Side chain replacements in a minibinder against a DUF4240 protein

The target is a DUF4240 domain-containing protein from Flavobacteriaceae.

Target sequence: MNWTEYREQLTKNLDGLSSERKLDFAIEICEKLLPDYKAFYNEYKWGDLDSLADGLVLCKQNANGLDTDVKSIEKLISGIEKNTPDTADFGQVSGSLALNSAAVISETLNFILDNKNERILDIGCFSYDTVYFKIGESNPNLSDDEIEKESELESEINWQLEKTKYVA

Starting binder: MFLEELKKIKDLDERLEFLVDLMVKLKYSGKFTKEELKDILEAIKAFKEWIKENADEDDLSVLSINFQLKKYYSDAGFELGRQSR

Structure prediction before any mutation:
Amino acid sequence: MNWTEYREQLTKNLDGLSSERKLDFAIEICEKLLPDYKAFYNEYKWGDLDSLADGLVLCKQNANGLDTDVKSIEKLISGIEKNTPDTADFGQVSGSLALNSAAVISETLNFILDNKNERILDIGCFSYDTVYFKIGESNPNLSDDEIEKESELESEINWQLEKTKYVA
Amino acid sequence: MFLEELKKIKDLDERLEFLVDLMVKLKYSGKFTKEELKDILEAIKAFKEWIKENADEDDLSVLSINFQLKKYYSDAGFELGRQSR
Repeated sequence: MNWTEYREQLTKNLDGLSSERKLDFAIEICEKLLPDYKAFYNEYKWGDLDSLADGLVLCKQNANGLDTDVKSIEKLISGIEKNTPDTADFGQVSGSLALNSAAVISETLNFILDNKNERILDIGCFSYDTVYFKIGESNPNLSDDEIEKESELESEINWQLEKTKYVA
Repeated sequence: MFLEELKKIKDLDERLEFLVDLMVKLKYSGKFTKEELKDILEAIKAFKEWIKENADEDDLSVLSINFQLKKYYSDAGFELGRQSR
């Protein structure tokens, strides 16, 4: 499945998915990518692990039905952005992976605010990009088309589409 | 040159739309040259500096744009690195 087909199918799956399942899907991705930020933080001694952890805790509280304060969410988004590495200042690929890790937590917080499917779609795409970047780093001679055919990327796509499948 | 085209645009949302169109092209086709990718990176840097001088960086909509610019810089930088191997 190429990137265009993946994005179209994920969009369709999200149209049939409850907000609760969308949020659960987003949180699973946040947890899966979090080690990449931790690795970056330990390597460069830059950023703030607590900013991301606090954001994820609030996402999980919301998923458990606890009331969440809009101003607290906005403050967390601001803090996460300030602790998101800019790859103009840091090395590839580690900086890009850490950016994706921070971005998915920030987009999950934005989803709690506005319930827009495009937030969840972007979260899926950040996770796709994380796998894409890891393949490209490990296999520097592969073209874009060759990376898109790698089994690890197909596994990521299949996982996302299975997780977002409508269940009557 | 994408940097020069971007500099002609004075509206924040129109500047962002210009870069969105470039980054969509990168994602769907991936057919920028090394020179074009370097130019895109310089355009993103220039836009980030423009935001510091022309917008409130604490505003949530501006904050969202700064997130997007970091992501765009990362994406274009990765592709430039891949082509430079």

All structures and binding changes described here come from computer prediction, with no laboratory measurement.

Step 1. Binder Lys27 lies against target Trp3 and forms a salt bridge with target Asp129, which binder Asp75 also approaches. Binder Tyr73 rests on target Thr87 and Ala88. What follows from Lys27 to Phe, Tyr73 to Phe and Asp75 to Thr? Result: the variant is predicted to bind far worse. Phe73 keeps its packing, but Phe27 and Thr75 make no steady contact. Losing the salt bridge may outweigh relieving the repulsion between aspartates. The starting binder remains the template, the best design so far, until a step outranks it.

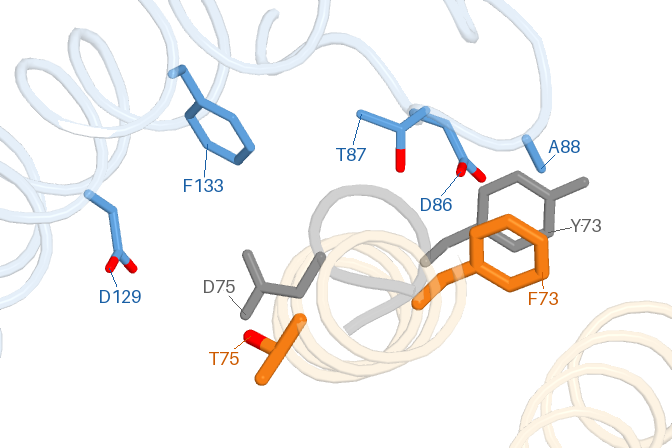
Tyr73 to Phe and Asp75 to Thr, with old side chains gray, new ones orange, and target residues including Thr87, Ala88 and Asp129 blue. In every panel, a dashed line is a polar contact in that particular model; the description keeps to bonds found in a majority of the models.

Step 2. In the binder's fourth helix, Ser74 hydrogen-bonds to target Thr87, Gln92 and Ser96, Phe78 covers target Val93, Tyr132, Phe133 and Gly136, and Arg82 grazes target Asp144. How do Ser74 to His, Phe78 to Ile and Arg82 to Lys fare? Result: the ranking is about level. The binder shifts, and Ile78 retains only target Phe133. His74 adds packing on target Leu99 and Phe133, and Lys82 on target Tyr132, perhaps compensating.

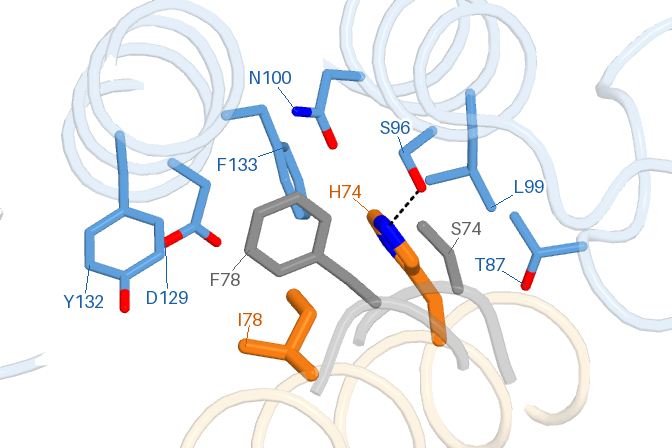
Ser74 to His and Phe78 to Ile, with target Ser96, Leu99 and Phe133.

Step 3. Binder Tyr28, in the second helix, touches target Trp3 and Thr4, while binder Phe67 spans target Ile80, Glu81, Thr84, Ala103 and Ser106. What about Tyr28 to Phe, Phe67 to Asn and Phe78 to Tyr? Result: this combination ranks lower. Phe28 loses target Trp3, Asn67 keeps only target Glu81, and Tyr78 loses target Gly136. The combined loss of packing may be responsible.

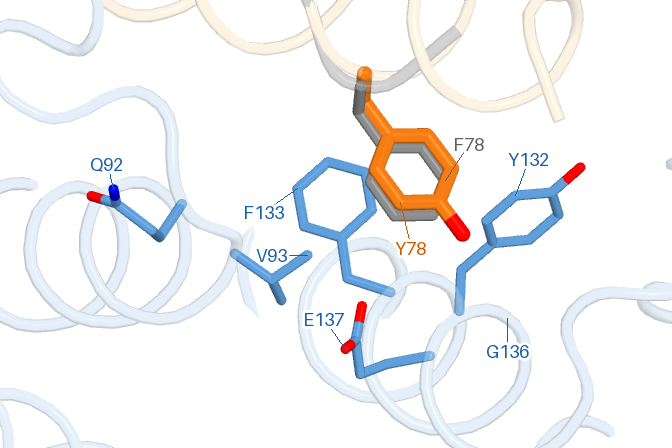
Phe78 to Tyr, with target Val93, Tyr132, Phe133 and Gly136.

Step 4. Binder Lys70 hydrogen-bonds to the backbone of target Glu81 and Thr84 and pairs with the Glu81 carboxylate. Binder Lys71 bonds to target Asn100 and Asp129. What happens with Lys70 to Leu, Lys71 to Phe and Ser74 to His? Result: predicted binding is far worse, with no reliable placement of the binder. His74 was tolerated in step 2, so suspicion falls on the hydrophobic replacements, which cannot reproduce the lysines' polar bonds.

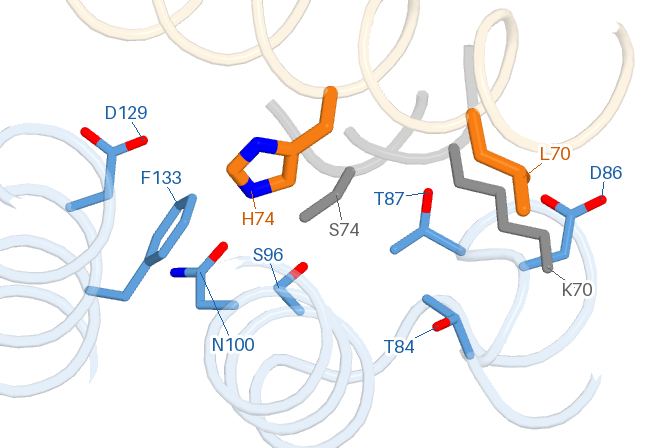
Ser74 to His and Lys70 to Leu, with target Thr84, Asp86 and Ser96.

Step 5. Binder Phe67, Tyr73 and Phe78 each lay a ring on the target. What comes of Phe67 to Lys, Tyr73 to Gly and Phe78 to Arg? Result: the design ranks much lower. Lys67 pairs with target Glu107 but approaches the like-charged target Arg119. Gly73 scarcely reaches target Thr87, and Arg78 trades most of its packing for hydrogen bonds. The new polar contacts apparently cannot make up for the lost rings.

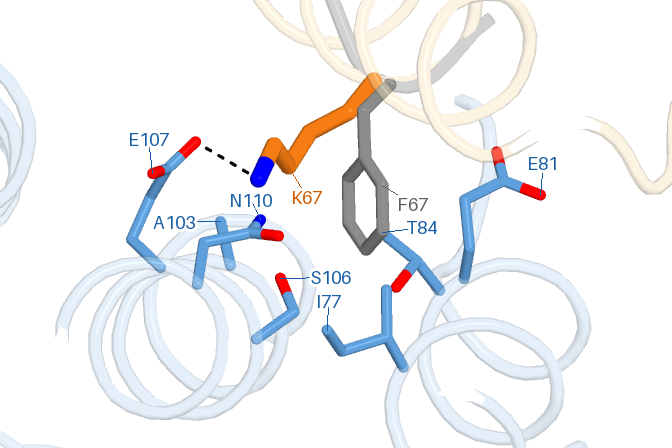
Phe67 to Lys, with target Glu81, Ala103 and Glu107.

Step 6. Binder Ser64 has no steady partner, Phe67 packs broadly around target Glu81, and Tyr73 sits on the target's Thr87 and Ala88 loop. How do Ser64 to Ala, Phe67 to Asn and Tyr73 to His compare? Result: the variant is predicted to bind better and becomes the template. Ala64 brushes target Glu81, and Asn67 packs on it. His73 preserves the ring packing while hydrogen-bonding to target Thr87 and the Ala88 backbone. Those bonds plausibly help, though no replacement is tested alone.

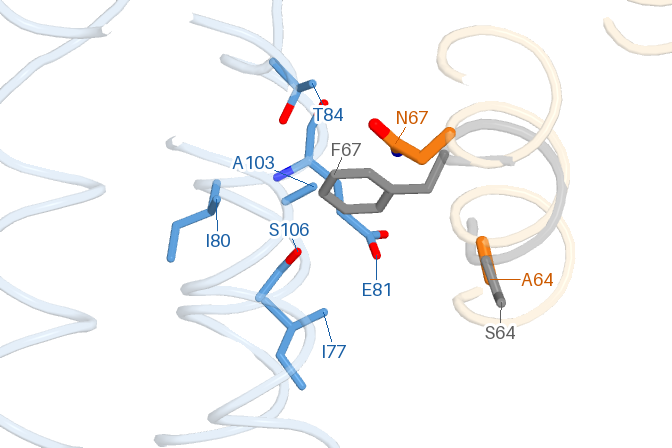
Phe67 to Asn and Ser64 to Ala, with target Ile80, Glu81 and Ala103.

Step 7. Binder Asn67 touches target Glu81, Ser74 bonds to target Thr87 and Ser96, and Arg82 skims target Asp144. What is the effect of Asn67 to Thr, Ser74 to Glu and Arg82 to Leu? Result: the ranking falls sharply. Thr67 and Leu82 make only faint contact, and binder Phe78 loses some packing. Glu74 brings a negative charge near target Asp129, a likely penalty that histidine avoided.

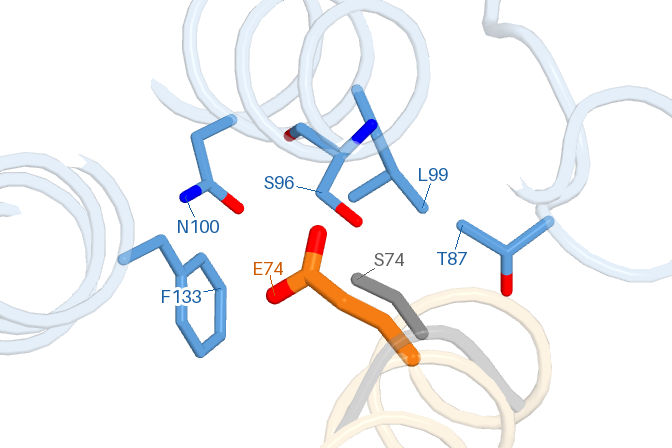
Ser74 to Glu, with target Thr87, Ser96, Leu99 and Phe133.

Step 8. Binder Lys45, in the third helix, grazes target Ala88, Ala64 brushes target Glu81, and the terminal Arg85 rests on target Pro140. What do Lys45 to Glu, Ala64 to Ile and Arg85 to Gln bring? Result: the design is predicted to bind worse. Glu45 sits near the like-charged target Asp86, Ile64 adds only glancing contacts, and Gln85 loses the proline. Repulsion and lost packing could both contribute.

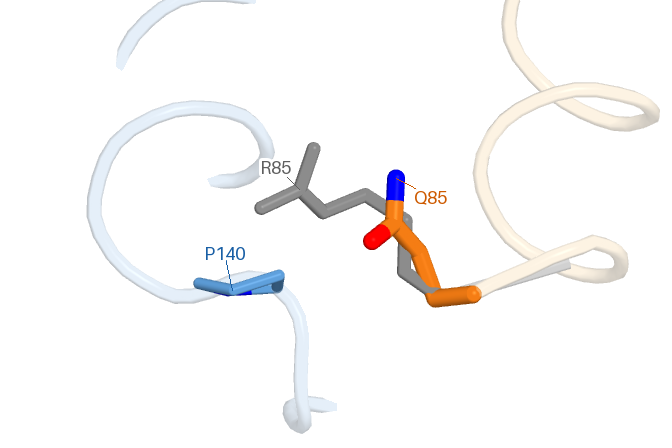
Arg85 to Gln, with target Pro140.

Step 9. Binder Asp58, in a loop, forms a salt bridge with target Lys82. Binder Phe78 covers the patch around target Phe133, with Arg82 at its edge. How does the template take Asp58 to Tyr, Phe78 to Ala and Arg82 to Phe? Result: the variant ranks far lower. Tyr58 has no steady partner, and Ala78 touches only target Phe133. Phe82 reaches target Tyr132 and Gly136, seemingly too little to offset those losses.

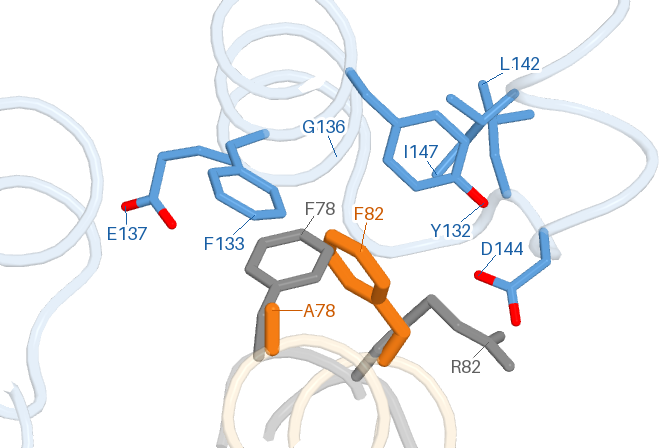
Arg82 to Phe and Phe78 to Ala, with target Tyr132, Phe133 and Gly136.

Step 10. Binder Val20 and Met23, in the second helix, have no steady target contact, whereas Phe78 lies on target Val93, Tyr132, Phe133 and Gly136. What follows from Val20 to Thr, Met23 to His and Phe78 to Tyr? Result: this design ranks higher and becomes the template. Tyr78 keeps most of the packing and gains a hydrogen bond to the target Phe133 backbone, absent in step 3. That bond may help, although Thr20 and His23, still without steady contacts, could act indirectly.

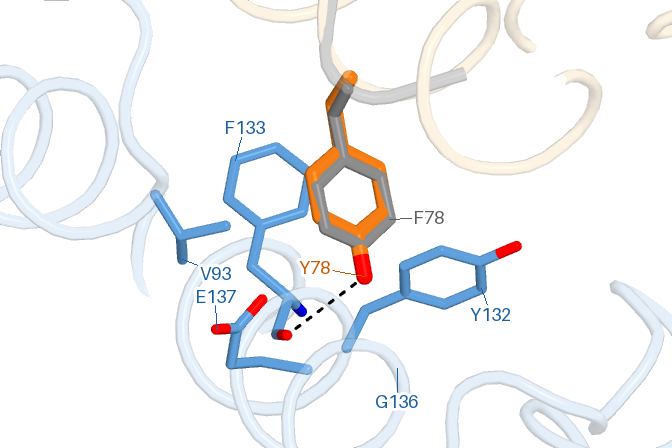
Phe78 to Tyr, with target Val93, Tyr132 and Phe133.

Step 11. Binder Tyr28 packs on target Trp3 and Thr4 and now hydrogen-bonds to target Arg7. Binder Phe2 and Ser29 lack steady partners. What about Phe2 to Tyr, Tyr28 to Phe and Ser29 to Glu? Result: predicted binding is essentially unchanged. Phe28 packs on target Trp3 and Arg7, and the other replacements add no contact, suggesting the hydroxyl is dispensable here. Each replacement from step 3 has now appeared in a level or improved design, so context seems to matter.

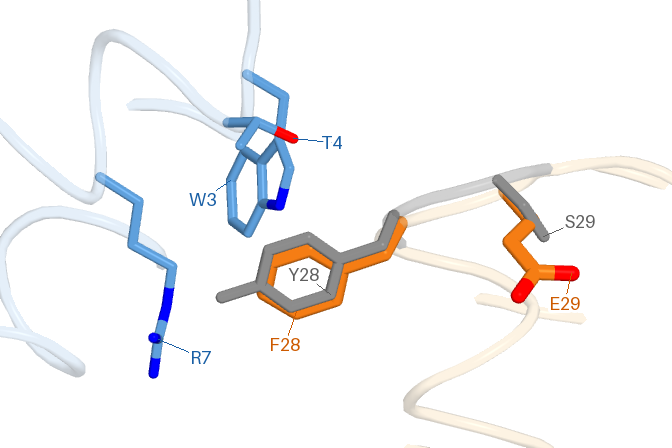
Tyr28 to Phe and Ser29 to Glu, with target Trp3, Thr4 and Arg7.

Step 12. Binder Leu60 touches target Glu74, Asp75 lies near target Asp129, and Arg85 rests on target Pro140. What happens with Leu60 to Met, Asp75 to Pro and Arg85 to Glu? Result: the variant is predicted to bind much worse, and no dependable bound arrangement emerges. Proline lacks the backbone hydrogen a helix needs, so Pro75 may distort the main binding helix, though there are no contacts to confirm this.

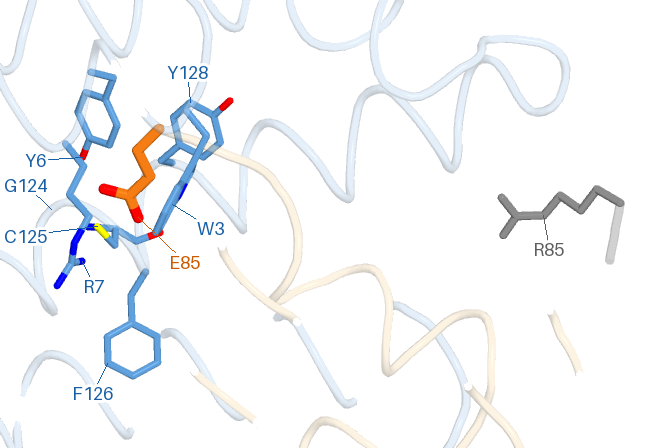
Arg85 to Glu, with the variant laid onto the template's pose and target Trp3, Arg7 and Phe126 drawn.

Step 13. Binder Tyr28 sits against target Trp3, Lys48 pairs with target Asp86, and Lys70 bonds to the backbone of target Glu81 and Thr84. How do Tyr28 to Pro, Lys48 to Glu and Lys70 to Arg fare? Result: the ranking drops steeply. The binder docks differently, with Arg70 meeting target Asp54 and the other two replacements making no steady contact. A helical proline, a reversed charge and a bulkier cation are all possible causes.

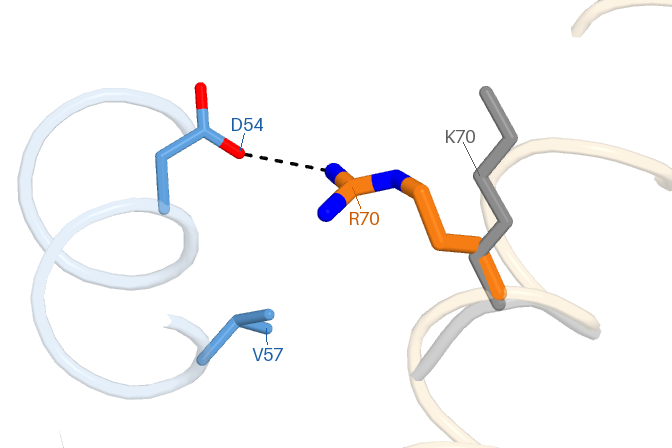
Lys70 to Arg, with the old binder laid onto the new pose and target Asp54 and Val57 drawn.

Step 14. Binder Asp58 pairs with target Lys82, Lys70 holds the target backbone, and Arg85 touches target Pro140. What comes of Asp58 to Glu, Lys70 to Ala and Arg85 to Asn? Result: predicted binding is far worse. The binder slides, leaving Glu58 near the like-charged target Glu74, Ala70 grazing target Leu99 and Phe126, and Asn85 without a partner. Losing the lysine's hydrogen bonds may permit the slide.

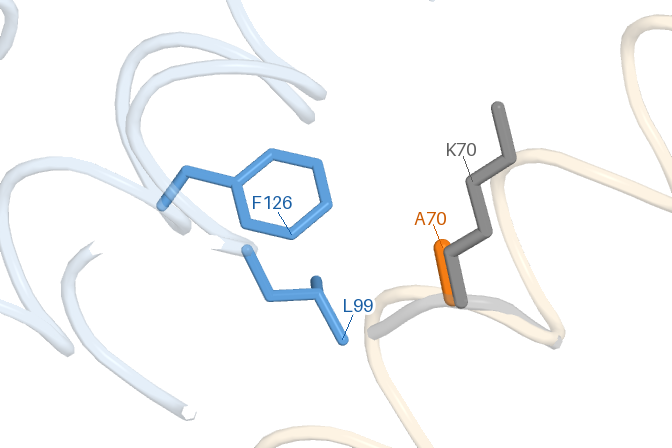
Lys70 to Ala, with the old binder laid onto the new pose and target Leu99 and Phe126 drawn.

Step 15. Binder Leu60 packs on target Glu74, Asn67 on target Glu81, and Tyr78 around target Phe133. What do Leu60 to Asn, Asn67 to Arg and Tyr78 to Ser do? Result: the variant ranks lower. Asn60 scarcely makes contact, and Ser78 keeps only its packing on target Phe133. Arg67, like lysine earlier, pairs with target Glu107 but approaches target Arg119. Lost packing probably outweighs this mixed gain.

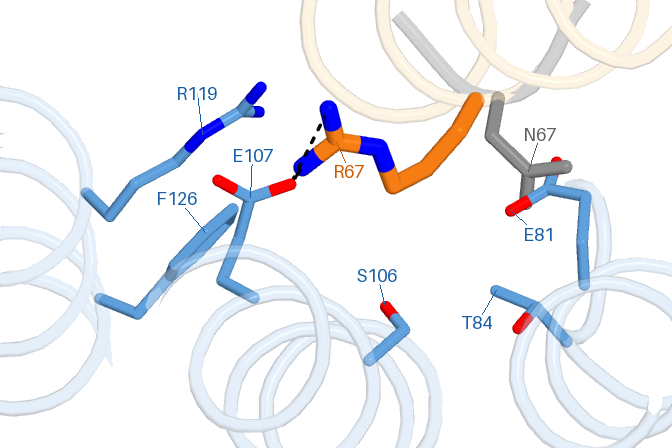
Asn67 to Arg, with target Glu81, Glu107 and Arg119.

Step 16. Binder Lys48 and Lys70 both contact target Asp86, and Ala64 lies beside target Glu81. What is the effect of Lys48 to His, Ala64 to Tyr and Lys70 to Gln? Result: the design is predicted to bind far worse. It settles in another orientation, with none of the new residues in steady contact. Removing both positive charges from this acidic region is a plausible cause, as is crowding by Tyr64.

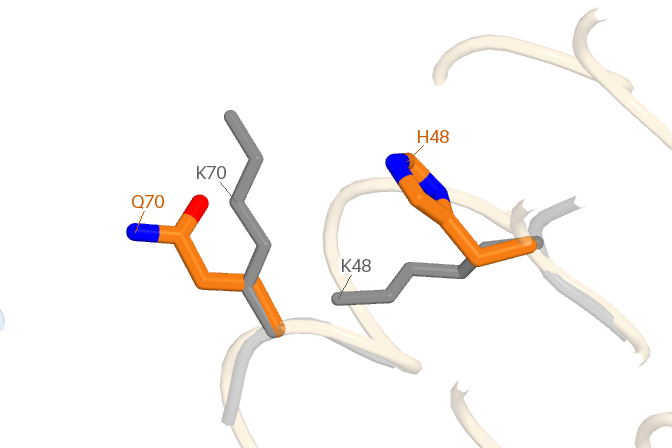
Lys70 to Gln and Lys48 to His, with the old binder laid onto the new pose and no target residue close enough to draw.

The best design comes from step 10 and ranks higher than the start, with a confidently predicted interface. It carries Val20 to Thr, Met23 to His, Ser64 to Ala, Phe67 to Asn, Tyr73 to His and Phe78 to Tyr.

Final binder: MFLEELKKIKDLDERLEFLTDLHVKLKYSGKFTKEELKDILEAIKAFKEWIKENADEDDLSVLAINNQLKKYHSDAGYELGRQSR

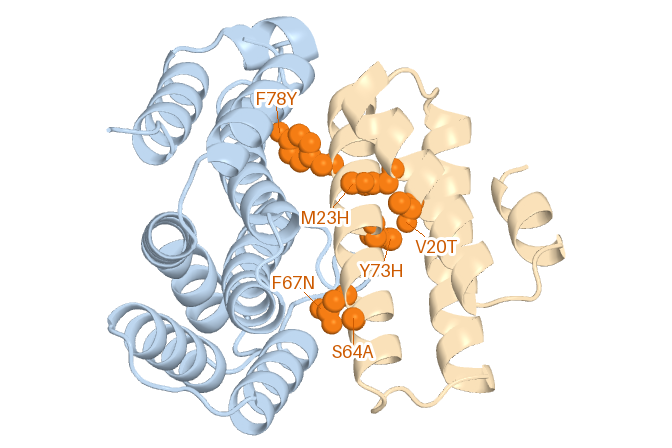
The final complex, with the target pale blue, the binder pale orange and side chains that differ from the start as orange spheres.

The predictions favor an unbroken fourth helix with lysines at binder positions 70 and 71, facing the target's Glu81 and Thr84 backbone and its Asp129, respectively. Every variant replacing Lys70 lost or changed its pose, although always alongside other replacements. Rings that can also hydrogen-bond suit binder positions 73, on target Thr87 and Ala88, and 78, around target Phe133. Position 74 accommodates serine or histidine, and 67 manages with asparagine.

Around this core, the predictions favor an aromatic at binder position 28, Arg85 on target Pro140, and salt bridges from binder Lys27, Lys48 and Asp58 to target Asp129, Asp86 and Lys82, respectively. They disfavor new acidic residues near target Asp86 or Asp129, prolines within helices, and very small side chains at binder positions 73 and 78.